What makes a nanobody better or worse against a ChrR-like cupin domain protein from Dikarya?

The target here is a ChrR-like cupin domain-containing protein from Dikarya, and the sequence below may be only one domain of it. Cupins are known for their compact beta-barrel fold. The binder is a nanobody of 118 residues. Every structure and every binding effect described here was computed, not measured in a lab, so whether any of these designs really binds is unknown.

Target sequence: MPKLESEFKPASSIASQASHNGTLTQRVLSHDSDTGDKTVLLAHSPGAKWGNTEDDETSTCIHEYWEECYIIEGRLYDVGKKLWFEAGSYCCRPPGMVHGPYRADEVVGCREVAWVRYPAKTV

Starting nanobody, the first reference: QVQLVESGGGLVQAGGSLRLSCAASGSTSSIFGAGWYRQAPGKERELVAAIGFLLGSTYYADSVKGRFTISRDNAKNTVYLQMNSLKPEDTAVYYCAARVTGREGLYWGQGTQVTVSS

Computed backbone of the complex, before any changes:
């Protein structure tokens, strides 16, 4: 199914899933069940750490999909680059891009929107 | 360049309530979040509650969820911690902390004592 028609509604009305021992909350805002494409709202608790797996600040991330992110509130530390990325920052990650690992701000955490798109199937 | 002043601490019976205030002055326009920490004798300072200044997103430590509420009054540059159903284990010095854009560290207040008697 392509993404369904949806007008404005509070994100808080959308079911959430916790992971990383409760330090990451995800809300799926829209989903295409044929392609797997989705838009998600992510909330990282203060001091959350992640990389390839939960609570892993030593492994980088790699995935097979396109990912765009926009930081809405707080900030993220990229451990490999040794840089903070503040609210208002944007990224575009093609499939196979090595990135992270990350920490969220120790006080504010971080909230971001992510858009996930899977490459078209090859014929 | 940011100064934080806590107030509202004191002695209270178990089950009682207190409201802490943290007033900010100085270069306050670059503050993007604040938190309340506490430190009991012989323990590490711990984050109790935090609030982001753009969305108002909140965080609470598990030990205080449902009992404590953090809030902000933008017009007064003040962050509050409403503490209800207080327990003796909530006894600590409570510190306000502010996060400022472009800084690595936190600005801290001097702390306010909260004592909960049984």
């Amino acid at each position: 199914m392509p993404k369904l028609e949806s007008e404005f509604k509070p994100a808080s009305s959308i079911a959430s899933q916790a992971s990383h021992n409760g330090t990451l909350t995800q809300r799926v805002l829209s989903h295409d069940s044929d392609t797997g494409d989705k838009t998600v709202l992510l909330a990282h608790s203060p001091g959350a750490k992640w990389g390839n797996t939960e609570d892993d600040e030593t492994s980088t991330c790699i995935h097979e999909y396109w990912e765009e992110c926009y930081i809405i509130e707080g900030r993220l530390y990229d451990v490999g680059k040794k840089l903070w990325f503040e609210a208002g920052s944007y990224c575009c990650r093609p499939p196979g891009m090595v990135h992270g690992p990350y920490r969220a701000d120790e006080v504010v955490g971080c909230r971001e929107v992510a858009w996930v798109r899977y490459p078209a199937k090859t014929v | 360049q940011v100064q934080l002043v806590e107030s509202g601490g004191g002695l209270v019976q178990a089950g009682g309530s207190l409201r802490l205030s943290c007033a900010a002055s100085g270069s306050t326009s670059s503050i993007f979040g604040a938190g309340w920490y506490r430190q009991a004798p012989g323990k590490e300072r711990e984050l109790v509650a935090a609030i982001g200044f753009l969305l108002g997103s909140t965080y609470y430590a598990d030990s205080v969820k449902g009992r404590f509420t953090i809030s902000r009054d933008n017009a007064k540059n003040t962050v509050y911690l409403q503490m209800n159903s207080l327990k003796p284990e909530d006894t600590a010095v409570y510190y306000c902390a502010a996060r400022v854009t472009g800084r690595e560290g936190l600005y801290w207040g001097q702390g306010t004592q909260v004592t909960v008697s049984s």

Numbering is sequential along each chain, so the nanobody numbers are not from an antibody scheme.

The site on the target mixes strands and loops. Its strands supply Ile72, Glu73, Arg75, Trp84, Glu86, Arg103, Asp105 and Arg111, and its loops supply Pro46, Gly74, Ala87, Glu106, Val107 and Val108. That gives a binder greasy patches around Ile72 and Val107, with acids and arginines close by. In the starting model, the nanobody's CDR2 ran along the target's Glu73, with backbone hydrogen bonds from Leu54, Leu55 and Gly56. Ser57 hydrogen-bonded to the target's Glu73 and Arg111. In CDR3, Arg99 made salt bridges to the target's Asp105 and Glu106, while Leu106 rested against Val107. Phe32 in CDR1 and Tyr37, Leu47 and Ala50 elsewhere completed much of the contact surface.

The first mutant combined two CDR2 changes, glycine 52 to lysine and tyrosine 59 to isoleucine. Gly52 only grazed the target's Glu73 and Val108, while Tyr59 lay against Ser45 and Pro46. Together the changes were predicted to weaken binding by a large margin, and the reference stayed as it was. The model gave no trustworthy placement for the mutant, so there were no new contacts to read. Adding a long side chain where there had been none may have been part of the problem, but the pair can't be separated.

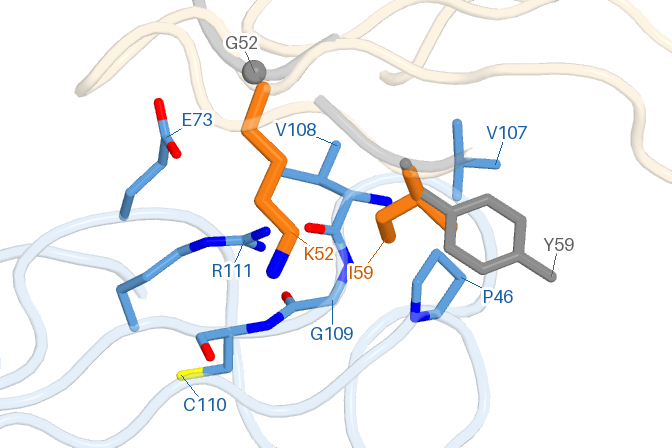
Glycine 52 to lysine and tyrosine 59 to isoleucine, laid onto the reference's pose near the target's Glu73, Val108 and Pro46, with the old side chains gray, the new ones orange and the target's residues blue. Here and below, any dashes link polar atoms that lie close in one sampled model; the description keeps to bonds found in a majority of the models.

Next, tyrosine 59 to histidine was paired with arginine 99 to glycine. Tyr59 still had its contacts with the target's Ser45 and Pro46. Arg99, in CDR3, packed against the target's Arg75 and Asp105 and formed salt bridges with Asp105 and Glu106, despite sitting near the like charge of Arg75. This mutant was also predicted to bind far more weakly, so neither change was kept. Its interface could not be modelled reliably. Losing the arginine's positive charge beside two acids is a plausible cause, though this mutant alone couldn't rule out the histidine.

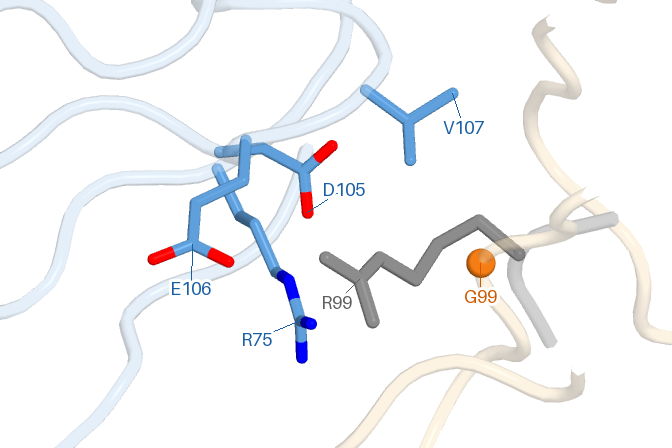
Arginine 99 to glycine, shown with the target's Arg75, Asp105, Glu106 and Val107.

Arginine 99 to glycine was then modelled by itself, with Tyr59 intact and the same salt bridges at stake. Binding was again predicted to weaken greatly, and the reference kept its arginine. No dependable pose came out here either. So the loss of Arg99 was enough for a large predicted penalty, probably because glycine has no charge to offer Asp105 and Glu106. What histidine does at position 59 remained unsettled.

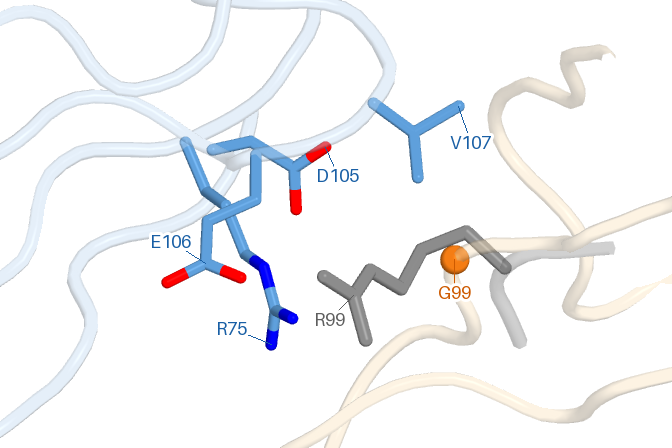
The single change arginine 99 to glycine beside the target's Arg75, Asp105, Glu106 and Val107.

The next mutant carried glycine 35 to tryptophan, in CDR1. Gly35 had only a light touch on the target's Val107. The prediction was a large weakening of binding, and the change was dropped. The model could not place this mutant with any assurance. The likely reason is size: tryptophan is the bulkiest side chain, and it replaced none at all.

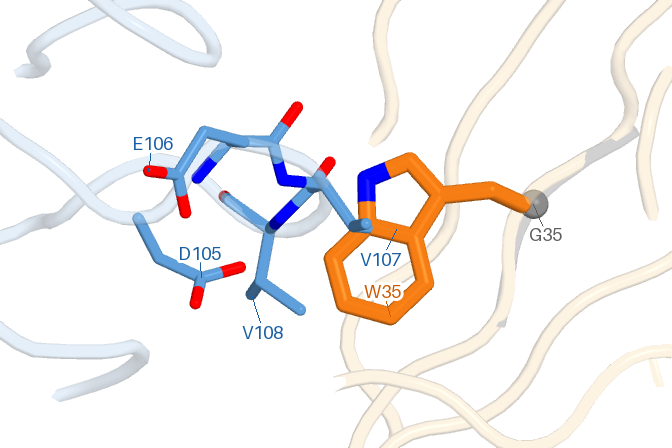
Glycine 35 to tryptophan, laid onto the reference's pose near the target's Asp105, Glu106, Val107 and Val108.

Alanine 50 to valine was a much smaller step. Ala50, in CDR2, packed against the target's Val107. Even so, the mutant was predicted to lose a great deal of binding, and alanine stayed. Nothing reliable could be said about valine's contacts, because the pose was uncertain. Both residues are greasy, so the added bulk is the more likely trouble.

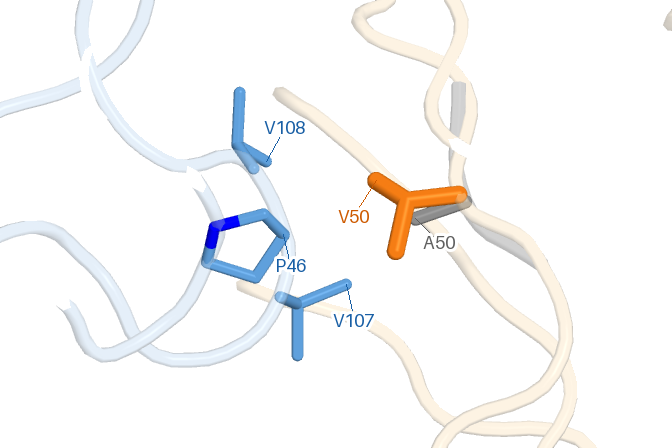
Alanine 50 to valine, with the target's Pro46, Val107 and Val108.

Leucine 55 to lysine came next. Leu55 lay on the target's Ile72 and Glu73, and its backbone hydrogen-bonded to Glu73. Binding was predicted to weaken severely, so the reference was unchanged. The lysine version had no well-defined modelled interface. Lysine might seem suited to a nearby glutamate, but a charged side chain is a poor replacement for a greasy one against Ile72, which may be what counted.

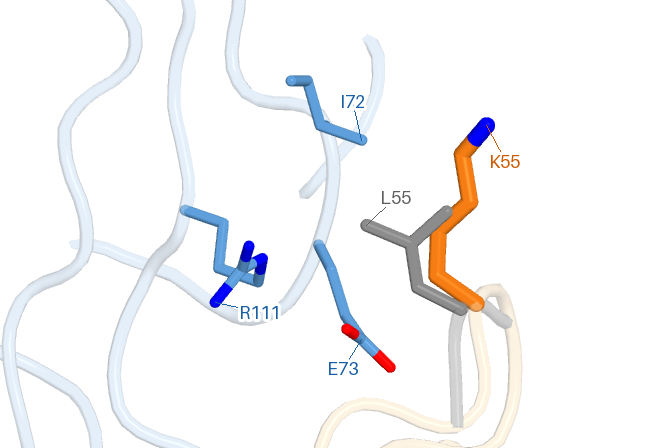
Leucine 55 to lysine near the target's Ile72, Glu73 and Arg111.

Position 35 came up again with glycine 35 to isoleucine, the starting contact being the same slight touch on the target's Val107. This mutant too was predicted to bind far less well, and glycine was retained. Its pose was not reliable. Isoleucine is smaller than tryptophan and would be at home near a valine, so the result again suggests that there is little space for a side chain here.

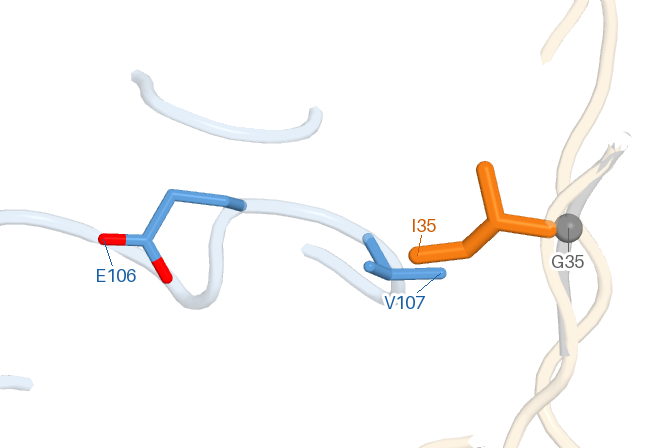
Glycine 35 to isoleucine, laid onto the reference's pose beside the target's Glu106 and Val107.

In CDR3, threonine 101 to lysine was modelled next. Thr101 made marginal contact with the target's Glu86. Predicted binding was essentially unchanged, and the reference was left alone. Lys101 also made only marginal contact with Glu86, while Arg99 lost its packing on the target's Arg75. Opposite charge alone apparently bought little, perhaps because the lysine did not engage the glutamate closely.

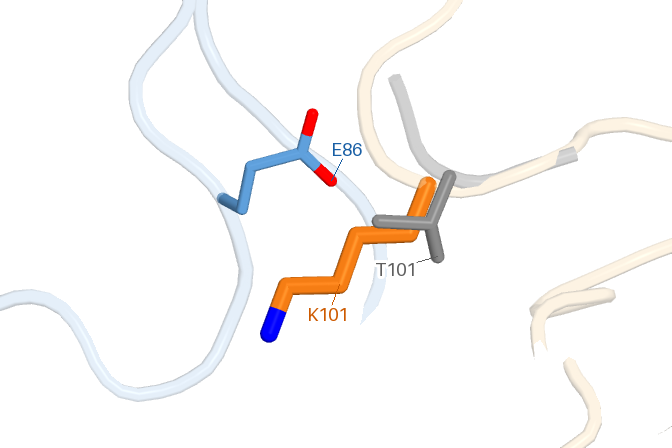
Threonine 101 to lysine, with the target's Glu86.

Another double mutant joined glycine 33 to alanine, in CDR1, with leucine 55 to phenylalanine, in CDR2. Gly33 brushed the target's Val108, and Leu55 had its packing on Ile72 and Glu73 plus the backbone bond to Glu73. The pair was predicted to weaken binding strongly and was not carried forward. With no firm pose, the new contacts are unknown. Both changes add bulk, which may matter, but the blame can't be assigned to either one.

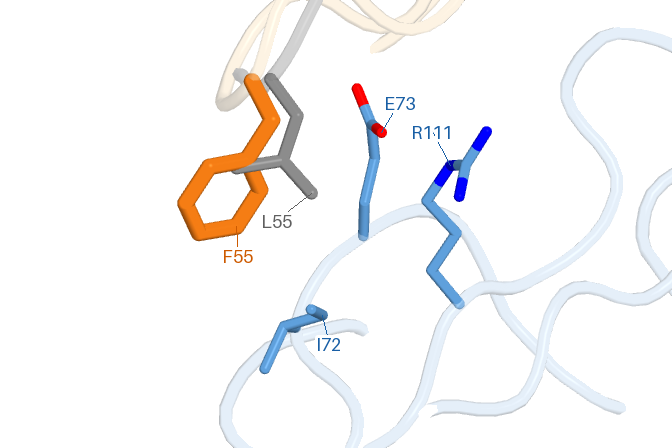
Leucine 55 to phenylalanine near the target's Ile72, Glu73 and Arg111.

Then leucine 54 to phenylalanine was combined with glycine 102 to lysine. Leu54, in CDR2, packed on the target's Glu73 and hydrogen-bonded to it through its backbone, while Gly102, in CDR3, only skimmed Glu86. This mutant was predicted to strengthen binding, and with both changes it became the new reference. Phe54 packed on the target's Ile72 and kept the backbone bond to Glu73. Lys102 gained a backbone hydrogen bond to Glu86. Greasy contact at one end and a new polar link at the other both fit the gain, but their shares are unknown.

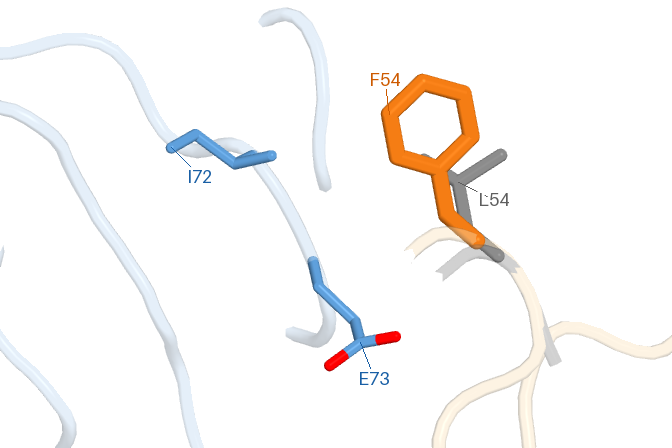
Leucine 54 to phenylalanine, with the target's Ile72 and Glu73.

On this new reference, leucine 55 to serine was modelled. Leu55 now packed on the target's Arg111 as well as Ile72 and Glu73, still with its backbone bond to Glu73. The change was predicted to cost a large amount of binding, and leucine remained. The serine mutant lacked a credible pose. Serine is small and polar, so it probably could not replace leucine's greasy surface.

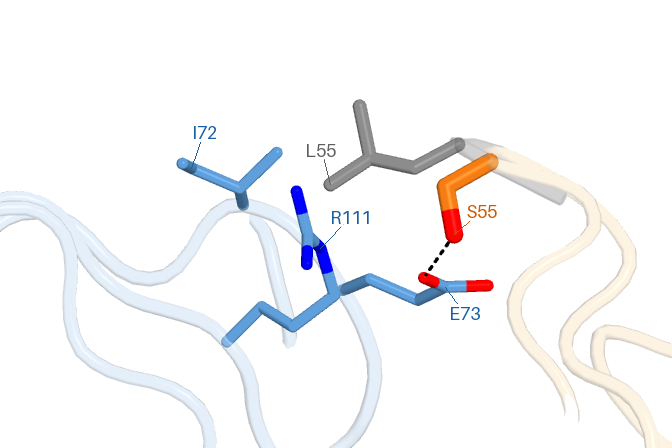
Leucine 55 to serine beside the target's Ile72, Glu73 and Arg111.

Phenylalanine 54 to isoleucine followed. Phe54 had been packing on the target's Ile72, with its backbone bonded to Glu73. Predicted binding improved, and Ile54 joined the reference. The backbone bond survived, while the packing moved from Ile72 to Glu73. These contacts don't clearly explain the gain; a smaller greasy side chain may simply fit better. Isoleucine was never compared directly with the original leucine.

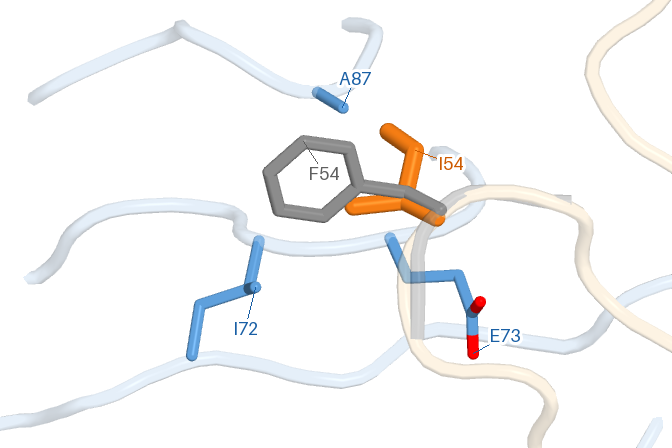
Phenylalanine 54 to isoleucine, with the target's Ile72, Glu73 and Ala87.

Leucine 106 to serine moved attention back to CDR3, where Leu106 packed on the target's Val107. The mutant was predicted to bind more strongly and became the reference. Ser106 itself just grazed Val107, but Leu47 and Arg99 now packed on that valine, and Phe32 packed on Asp105. Arg99 lost its packing on Arg75. The smaller serine may have let its neighbors settle closer, so that one lost greasy contact was made up for by others.

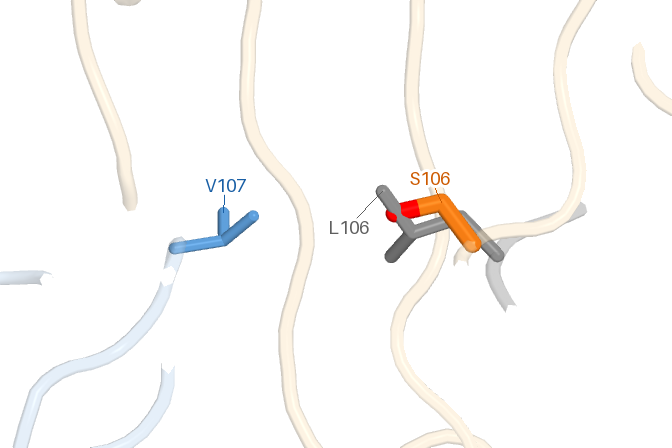
Leucine 106 to serine near the target's Val107.

Two CDR2 changes came together next, glycine 52 to aspartate and isoleucine 54 to methionine. Gly52 barely met the target's Glu73 and Val108, while Ile54 packed on Ile72 and Glu73 and held its backbone bond to Glu73. Binding was predicted to drop sharply, and both changes were discarded. No pose could be trusted. An aspartate near Glu73 puts like charges together, a possible cause, but methionine's part can't be separated from it.

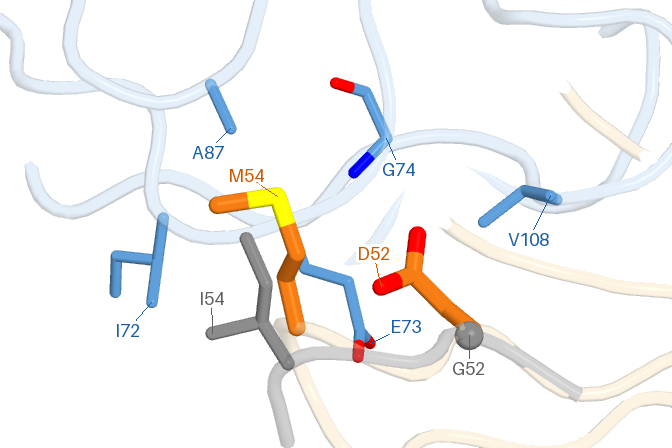
Glycine 52 to aspartate and isoleucine 54 to methionine, laid onto the reference's pose near the target's Ile72, Glu73, Gly74, Ala87 and Val108.

Leucine 55 to phenylalanine returned, this time with arginine 103 to tyrosine in CDR3. Leu55 packed on the target's Ile72, Glu73 and Arg111 and made its backbone bond to Glu73; Arg103 made a backbone hydrogen bond to Arg75. The mutant was predicted to bind less well, though the loss was not among the large ones, and the reference stood. Phe55 kept its packing and backbone bond at Glu73 but lost Ile72 and Arg111, while Tyr103 kept its backbone bond. The lost packing at 55 fits the result, without proving that tyrosine was harmless.

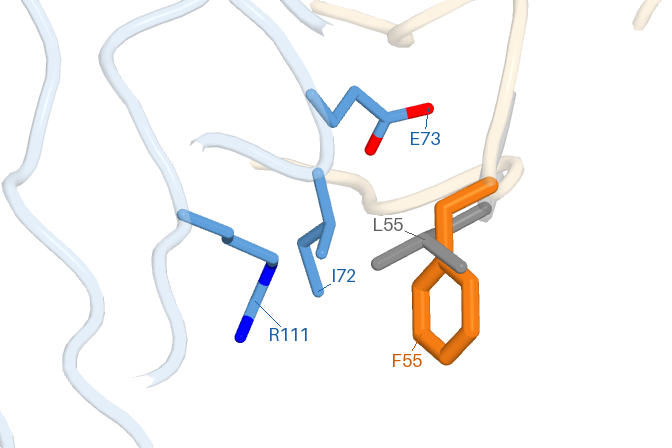
Leucine 55 to phenylalanine, with the target's Ile72, Glu73 and Arg111.

Glycine 35 to methionine put a flexible side chain at the spot that lightly touched the target's Val107. It was predicted to weaken binding by a wide margin, and glycine stayed. Again the model offered no reliable interface. Flexibility evidently did not rescue the larger residue, which is in keeping with a tight space.

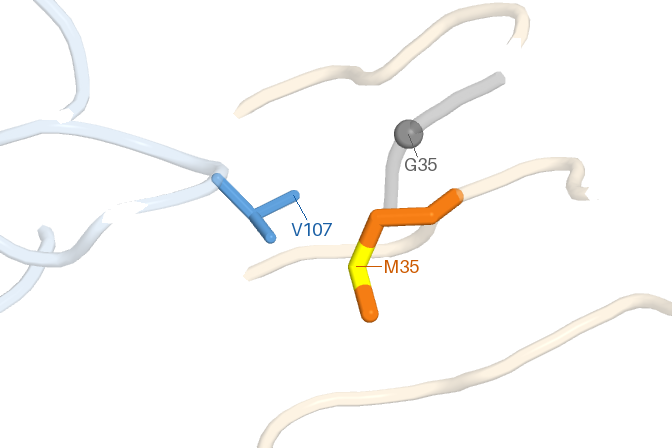
Glycine 35 to methionine beside the target's Val107.

Leucine 55 to glycine removed the side chain that packed on the target's Ile72, Glu73 and Arg111, leaving only backbone to bond with Glu73. Predicted binding fell heavily, so the change was rejected. Here the contacts could be read: the backbone bond to Glu73 remained, the packing at 55 was gone, and neighboring Ile54 lost its packing on Glu73. The backbone bond was apparently not enough without leucine's greasy surface.

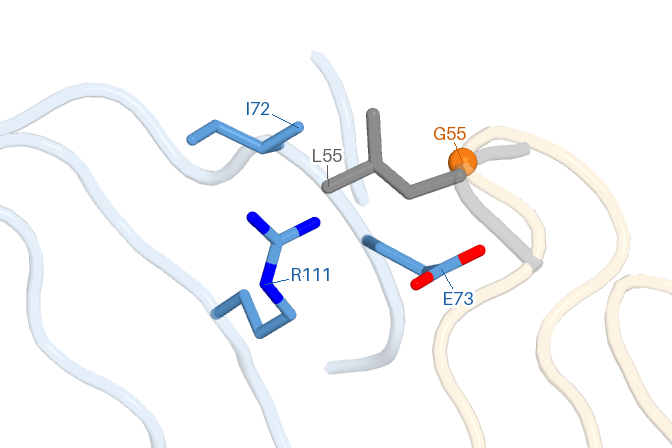
Leucine 55 to glycine near the target's Ile72, Glu73 and Arg111.

Phenylalanine 53 to isoleucine altered a CDR2 residue with only a faint contact to the target's Glu73. The mutant was predicted to weaken binding, by less than the severe cases, and Phe53 was kept. Ile53 made the same faint contact, so the contacts don't explain the loss.

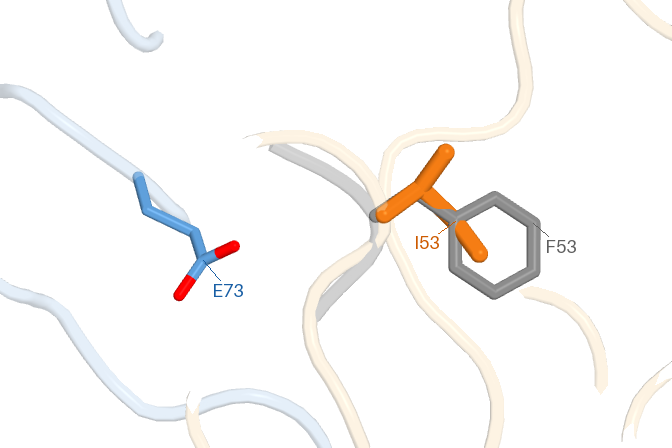
Phenylalanine 53 to isoleucine, with the target's Glu73.

The best design overall was therefore the reference set by leucine 106 to serine. It differs from the start by isoleucine at 54, lysine at 102 and serine at 106, and is predicted to bind far more strongly than the starting nanobody.

Final nanobody: QVQLVESGGGLVQAGGSLRLSCAASGSTSSIFGAGWYRQAPGKERELVAAIGFILGSTYYADSVKGRFTISRDNAKNTVYLQMNSLKPEDTAVYYCAARVTKREGSYWGQGTQVTVSS

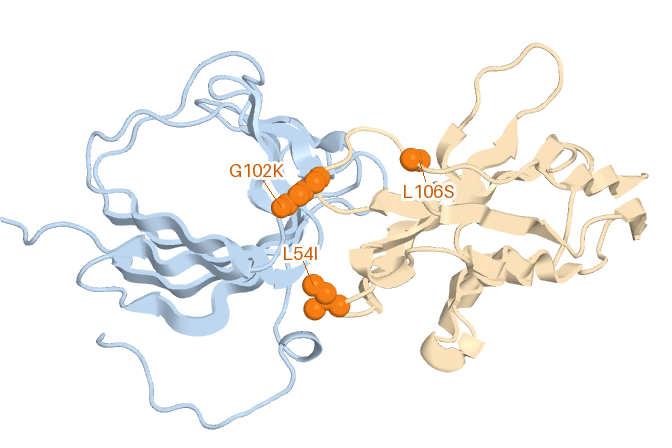
The whole final complex, with the target pale blue, the nanobody pale orange and the side chains that differ from the start shown as orange spheres.

So what does this target want from a binder? The predictions favor a CDR2 that runs along the target's Glu73 with backbone hydrogen bonds and keeps a leucine at 55 to cover Ile72, Glu73 and Arg111. Lysine, serine and glycine there were each predicted to be much worse on their own, and phenylalanine appeared only in losing pairs. At 54, a medium-sized greasy residue is favored: isoleucine was predicted to beat phenylalanine, while methionine was only seen alongside a change at 52.

In CDR3, they favor a positive charge at 99 to meet the target's Asp105, and glycine there should be avoided. Lysine at 102 came with a gain and a backbone bond to Glu86, but its own share is unproven. Lysine at 101 made no real difference. Near Val107, more grease was not always better: small serine at 106 was favored over leucine, while glycine at 35 and alanine at 50 are best left small. Phenylalanine at 53 also looks worth keeping, though the reason is unclear. Glycine 52 and Tyr59 are safer left alone, since every mutant that changed them was predicted to do much worse, but always with a second change present.